Q: The target is a MATH domain-containing protein from Panagrolaimus davidi.

Target sequence: MNPPLKAIFSDFTPSQFLLRSYTDLSWDNRIVITNEQLYERGVDHSFKISTRASTVDPQTWNWTLKFTIASTVPNSHDQLKLNLASDDIDHSRSVEYLISVVGERKILRQVWGMKNFTKTRYHTDLDLQSKINVNELFSENSPLLVHGCLHLQLNLRPIL

Starting minibinder: SLEEEFARFILGMGRAIREGIPAAELRPVLDEFLAKHLPDDQKENFLEMFDEITAKNPPEEAATQVEHILGWAYVMAERNQ

Computed backbone of the complex, before any changes:
Amino acid sequence: MNPPLKAIFSDFTPSQFLLRSYTDLSWDNRIVITNEQLYERGVDHSFKISTRASTVDPQTWNWTLKFTIASTVPNSHDQLKLNLASDDIDHSRSVEYLISVVGERKILRQVWGMKNFTKTRYHTDLDLQSKINVNELFSENSPLLVHGCLHLQLNLRPIL
Amino acid sequence: SLEEEFARFILGMGRAIREGIPAAELRPVLDEFLAKHLPDDQKENFLEMFDEITAKNPPEEAATQVEHILGWAYVMAERNQ
């Protein structure tokens, strides 16, 4: 068992330790995609994110989140991409994530997932399109927007 | 405490799934538990995740994934206090 995982199980009951690792995530990962940015097709809108490397190690990991509305082929429908990149990766990193589309007074959509990152596979799409229809996003008075802006909350948890 | 209540529920749910109790029987139990701690919009999102996970995975993997989403449900519940 690698050291971070061993420490997790040795110092706490499994369920209580799991819950503490969830509450240790950074809450500064609120991302706002402005109305102007939503209409800039093919443009990467990047956001920097820092998270803990583990529940017991104070080292941080740095990430770049990229939001893009892109077409993959001529005359095809637009695709929504939300790509997470592990900055300066030196060894395998695995994270669990929760993406919330935040409305004015409620959580509108949520995507949960797990991704493994390596030096060669240092970025991946977070599958936001599985829960957000691009046509709904761009509809008149879209229910997904707050004053024309898309509000995302990203929670990340290292998996060791 | 909220943490203890969630921890016991997560352990019980994970065990029930691993033992092969059908998702249809567990869903009302999950619904009731989440309703005590989350607003309806957030509850419905986690129920949707539960449905997707249990439909796509064999019991051991489904249990593991459900335990993870309930960890996130705890984060959301703690945040709402």
């Amino acid at each position: 068992m690698n050291p971070p995982l061993k420490a997790i199980f040795s110092d706490f009951t499994p369920s209580q330790f799991l819950l503490r690792s969830y509450t240790d995530l950074s809450w500064d990962n609120r991302i706002v995609i402005t109305n102007e940015q939503l209409y800039e097709r093919g443009v990467d809108h990047s956001f920097k994110i820092s998270t803990r490397a583990s529940t017991v190690d104070p080292q941080t990991w740095n990430w770049t989140l990229k939001f893009t509305i892109a077409s993959t082929v001529p005359n095809s429908h637009d695709q929504l991409k939300l790509n997470l990149a592990s900055d300066d990766i030196d060894h395998s990193r695995s994270v669990e994530y929760l993406i919330s589309v935040v409305g004015e007074r409620k959580i509108l959509r949520q995507v949960w997932g797990m991704k493994n990152f390596t030096k060669t596979r240092y970025h991946t799409d977070l599958d936001l399109q599985s829960k957000i229809n691009v046509n709904e996003l761009f509809s008149e008075n879209s229910p997904l927007l707050v004053h024309g802006c898309l509000h995302l909350q990203l929670n990340l948890r290292p998996i060791l | 405490s909220l943490e203890e209540e969630f921890a016991r529920f997560i352990l019980g749910m994970g065990r029930a799934i691993r033992e092969g109790i059908p998702a249809a029987e567990l869903r009302p139990v999950l619904d009731e538990f989440l309703a005590k701690h989350l607003p309806d919009d957030q509850k419905e999102n986690f129920l949707e995740m539960f449905d997707e996970i249990t439909a796509k995975n064999p019991p051991e993997e489904a249990a593991t994934q459900v335990e993870h989403i309930l960890g996130w449900a705890y984060v959301m519940a703690e945040r709402n206090q």

A: All structures and binding effects here are computed rather than measured, and may be mistaken.

Q: Binder D41 touches target K106 and hydrogen-bonds to the I107 backbone. Binder W72 lies among target residues including Y22, L98 and W112, and hydrogen-bonds to E96. Is D41W/W72I harmful or helpful?

A: Very harmful, the prediction suggests. No reliable bound arrangement emerges, so new contacts are unknown. Losing the broad ring at 72 is a plausible cause, though D41W may contribute.

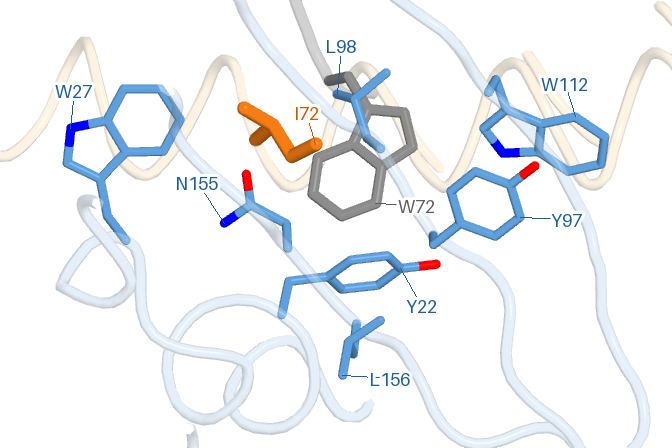
Binder W72I near target Y22, L98 and W112, with the old side chain gray, the new one orange and target residues blue. Each close-up shows one of several predicted models, with close polar atoms joined by dashes; a bond that most other predictions lack is treated as absent in the text.

Q: On helix 4, binder Q65 rests on target W112, while W72 fills the site around target Y22 and L98. Should Q65V/W72V go into the affinity-maturation round?

A: No; it seems to undermine predicted binding severely. V65 still meets target W112, but V72 reaches only target I107, and the binder shifts, losing its D41 contacts. Valine is probably too small to replace tryptophan as an anchor, although neither mutation is isolated.

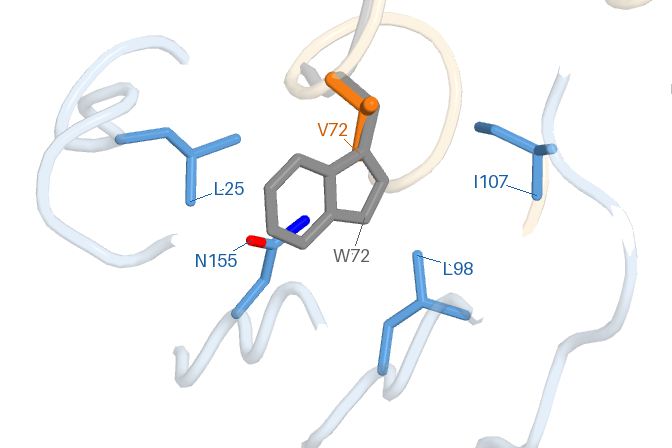
Binder W72V near target L98 and I107, with the old binder laid onto the new pose.

Q: Binder N45, on helix 3, touches target Q110. Does N45Y leave affinity intact?

A: No, predicted affinity drops sharply. Tyrosine lies against target L108, R109 and Q110 and hydrogen-bonds to the L108 backbone. These added contacts don't explain the loss; the rigid ring may fit awkwardly against this strand.

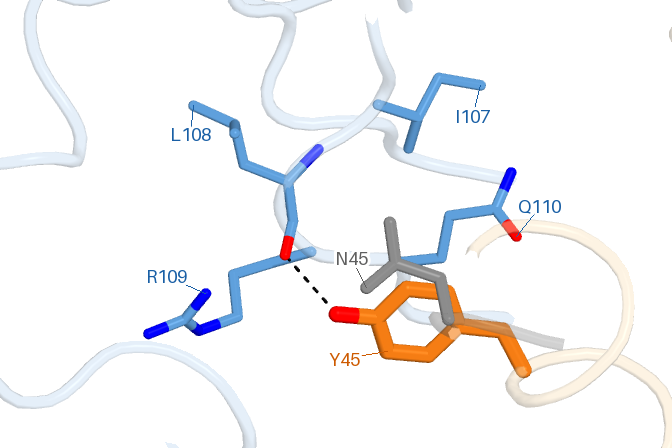
Binder N45Y beside target I107, L108, R109 and Q110.

Q: Binder M49, on helix 3, contacts target Q110 and W112, and R79, on helix 4, contacts target W27. Does M49Q/R79H represent an improvement in binding?

A: No, a predicted regression. Q49 only grazes target Q110, V111 and W112, and H79 finds no lasting partner. A polar amide may suit that tryptophan less than methionine does, but losing arginine's reach could also matter.

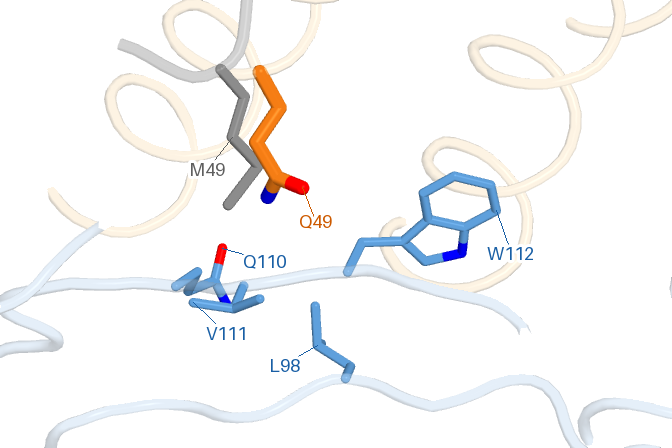
Binder M49Q near target L98, Q110, V111 and W112.

Q: Binder F46, on helix 3, just brushes target L98 and Q110. Is F46S likely to gain or lose affinity?

A: It is predicted to gain, and becomes the working design. Serine makes no stable target contact, but binder M49 trades target Q110 for L98, W72 adds target S26, and R79 forms a salt bridge with target D28. Removing a bulky ring may let the surrounding interface settle better.

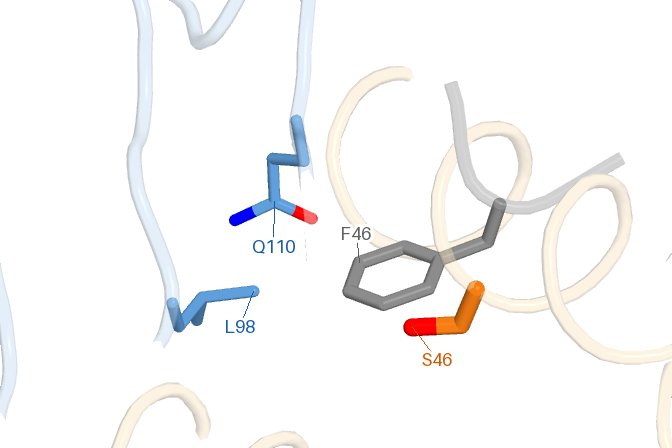
Binder F46S near target L98 and Q110.

Q: Binder M49 now sits against target L98 and W112. If I introduce M49F, what happens to binding?

A: Modelled binding decreases greatly. The binder shifts and F49 meets target I107 and Q110 instead. Binder E48 loses its salt bridge to target K131, and binder H68 a hydrogen bond to target Y22. This version of the interface apparently cannot take the ring without moving.

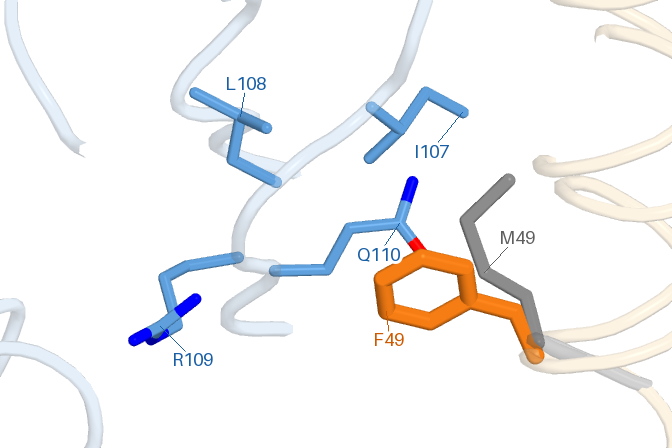
Binder M49F near target I107 and Q110, with the old binder laid onto the new pose.

Q: Binder W72 touches target Y22, L98 and their neighbours, and still hydrogen-bonds to target E96. Is W72M harmful or helpful?

A: Apparently very harmful to predicted binding, with no dependable placement on the target. Methionine is hydrophobic but lacks tryptophan's flat face and ring NH, so this site probably needs shape and hydrogen bonding as well as a nonpolar side chain.

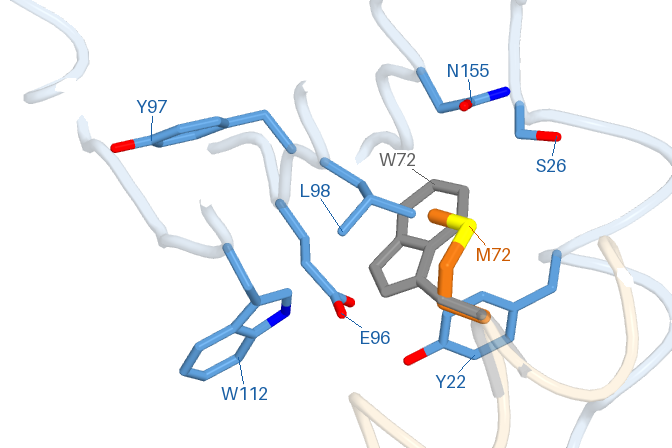
Binder W72M near target Y22, E96 and L98, with the variant laid onto the earlier design's pose.

Q: Binder V29, on helix 2, has no regular target partner, and E78, on helix 4, skims target T23. Should V29L/E78A go into affinity maturation?

A: No; it is expected to weaken binding. L29 reaches target M1 and L5, while A78 makes no lasting contact. Touching the target's possibly flexible N-terminus may be worth little, but the contacts leave the decline unexplained.

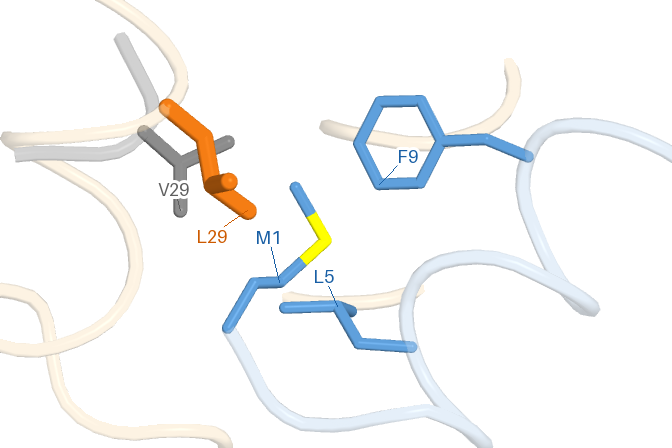
Binder V29L near target M1, L5 and F9.

Q: Binder R8, on helix 1, lightly touches target F12. Does R8W leave affinity intact?

A: No, computed affinity drops. Tryptophan finds no steady hold on the target. This peripheral position may favor a flexible, charged side chain over an aromatic ring.

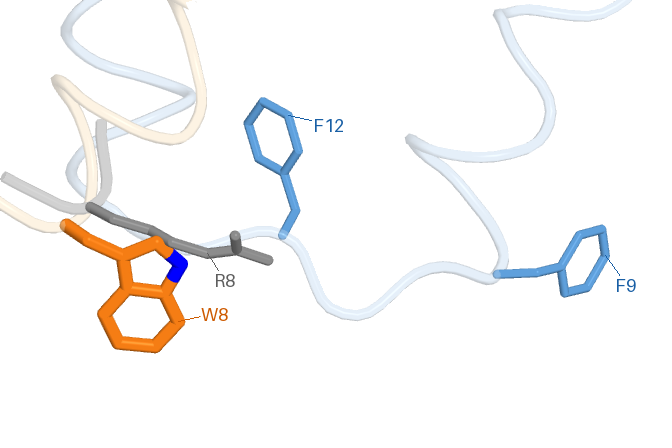
Binder R8W near target F9 and F12.

Q: Binder R15, on helix 1, has no consistent target contact. Binder N45 touches target Q110 and now hydrogen-bonds to the I107 backbone. Does R15V/N45L improve binding?

A: Yes, a predicted improvement, and both mutations join F46S in the working design. L45 gives up the hydrogen bond but lies along target I107, L108, R109 and Q110, while V15 stays unengaged. Leucine plausibly suits the nonpolar parts of this strand, though the credit cannot be divided between the mutations.

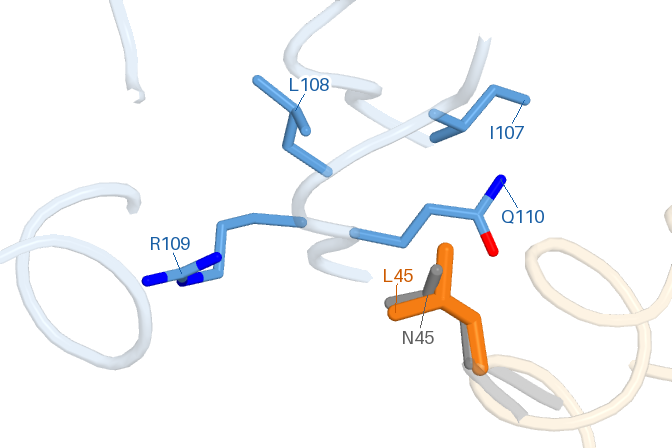
Binder N45L beside target I107, L108, R109 and Q110.

Q: Binder D41 still holds target K106 and the I107 backbone, and Y74, on helix 4, covers target L19 and T23. Is D41S/Y74M likely to gain or lose affinity?

A: Likely to lose it, by the prediction. S41 keeps target K106 but drops the backbone hydrogen bond, and M74 keeps target L19 but not T23. Serine's shorter reach or the missing aromatic surface could each account for that.

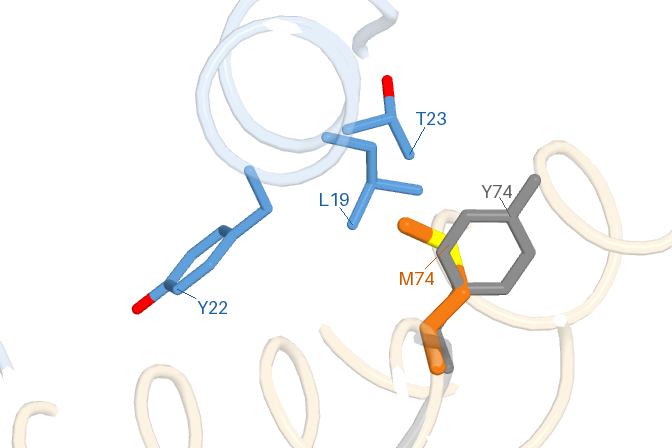
Binder Y74M near target L19, Y22 and T23.

Q: Binder G12, on helix 1, has no stable target partner, and L45 lines target I107 through Q110. What happens to binding with G12F/L45F?

A: Predicted binding falls steeply. F45 touches the same residues and binder F12 gains no steady partner, so the contacts offer no explanation. Poor tolerance of rings at 45 would agree with N45Y, but replacing glycine with phenylalanine could also strain the binder's fold.

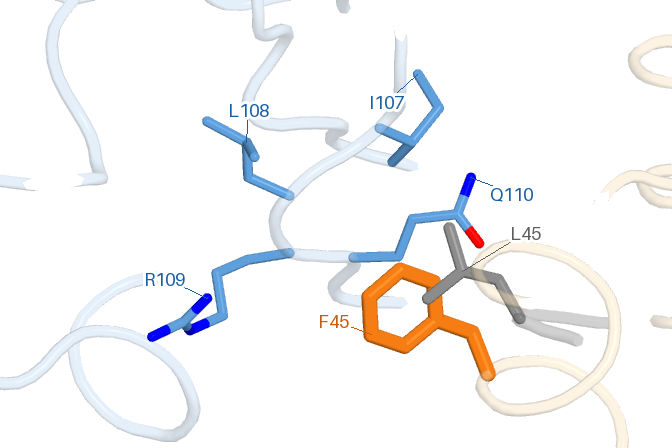
Binder L45F beside target I107, L108, R109 and Q110.

Q: On helix 1, binder F6 grazes target L19, and binder L11 grazes target S15. Is F6I/L11I harmful or helpful?

A: Strongly harmful, as modelled. I6 settles against target L19 and I11 against target F12, but binder A7 and I10 lose target S15 and L19, respectively. Two side chains that branch near the backbone may disturb how this helix sits.

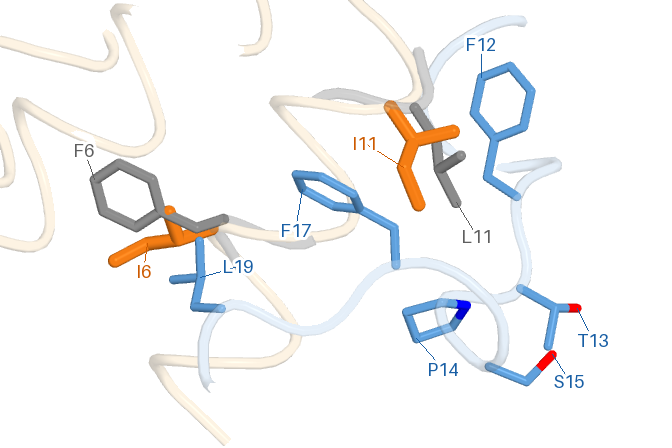
Binder F6I/L11I near target F12, S15 and L19.

Q: In the working design, binder M49 now rests only on target W112. Should M49F go into affinity maturation on this background?

A: Yes; here it seems to boost predicted binding, and it is carried forward. F49 contacts target L98, Q110, V111 and W112, which may outweigh losing the salt bridge between binder E48 and target K131. Only R15V/N45L separates this variant from the earlier, unfavorable M49F. Perhaps L45, one helical turn away, occupies the strand and steers the ring toward target W112.

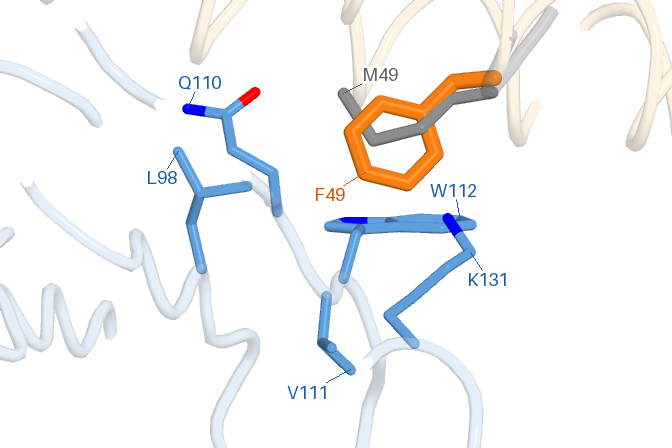
Binder M49F near target L98, Q110, V111, W112 and K131.

Q: Binder L11 now lies against target F12. Does L11F leave affinity intact?

A: Yes, predicted affinity is about the same, and the working design keeps leucine. F11 only brushes target T13 and S15, which suggests that this position's contact with target F12 contributes little.

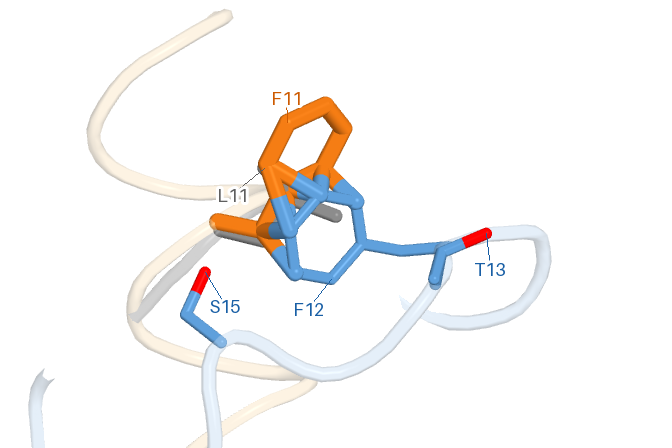
Binder L11F near target F12, T13 and S15.

Q: Binder R8 now makes a glancing contact with target F9. Does R8H represent an improvement?

A: No, a large predicted regression. H8 rests on target F12, but binder A7 loses target S15, and binder H68 loses its backbone hydrogen bond to target Y22. As with R8W, a ring serves less well than arginine, perhaps because charge or flexibility matters here.

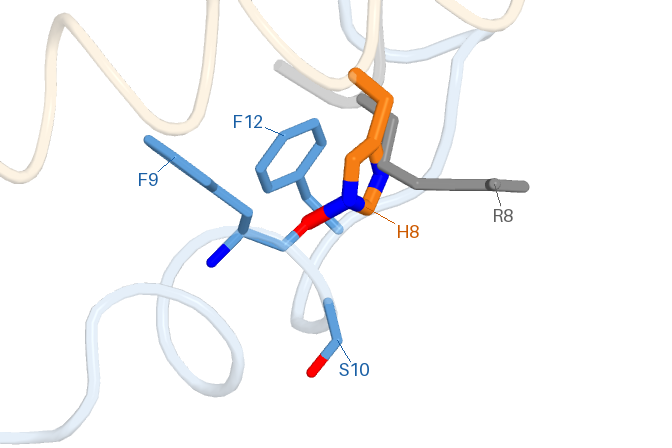
Binder R8H near target F9, S10 and F12.

Q: Binder E3 touches target Q16 and forms a salt bridge with target R20, while binder L11 contacts target F12. Is E3G/L11V likely to gain or lose affinity?

A: It is expected to lose affinity. V11 retains target F12, but G3 scarcely reaches target Q16 and L19, and binder A7 and I10 lose their contacts. The missing salt bridge and glycine's tendency to loosen helices are plausible causes, though L11V may share the responsibility.

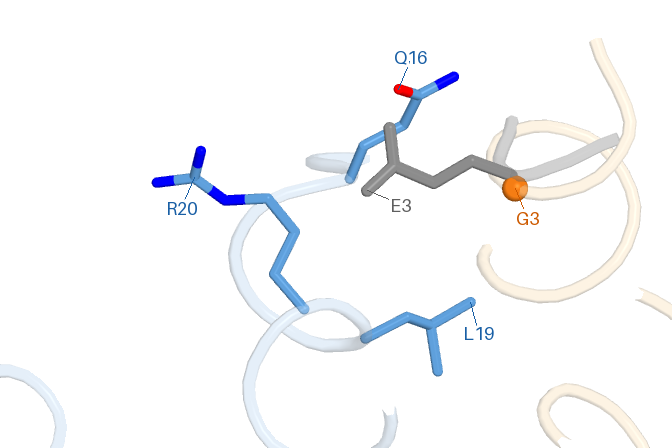
Binder E3G near target Q16, L19 and R20.

Q: Which design comes out best overall?

A: The one carrying R15V/N45L/F46S/M49F. It is predicted to bind far better than the start, with a confidently modelled interface.

Its sequence: SLEEEFARFILGMGVAIREGIPAAELRPVLDEFLAKHLPDDQKELSLEFFDEITAKNPPEEAATQVEHILGWAYVMAERNQ

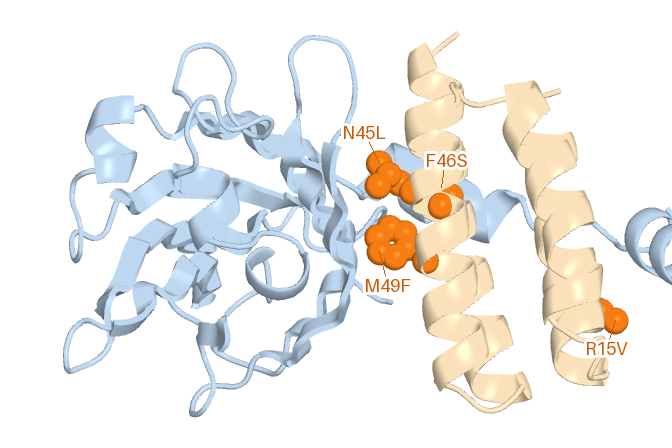
The whole final complex, with the target pale blue, the binder pale orange and side chains that differ from the start as orange spheres.

Q: What does this target want from a binder?

A: The predictions favor an interface carried by binder helices 3 and 4. The clearest requirement is tryptophan at 72, lying against target Y22 and L98 and hydrogen-bonding to E96. Nearby, binder H68 hydrogen-bonds to target Y22 and E96, and joins binder Q65 and I69 around target W112.

On helix 3, they favor leucine at 45 along the target's I107 to Q110 stretch, a small serine at 46, and phenylalanine at 49 against target L98 and W112. That phenylalanine helps only once R15V/N45L is present, so a mutation rejected on one background can deserve another look.

Around the edge, they favor keeping binder D41 for its bond to the target backbone, Y74 over target L19 and T23, and E3 and R79 opposite target R20 and D28, although each is changed only in a pair. They also favor arginine at binder position 8. The predictions argue against smaller side chains at 72, rings at 8 and probably 45, and assuming that extra contacts mean higher predicted affinity.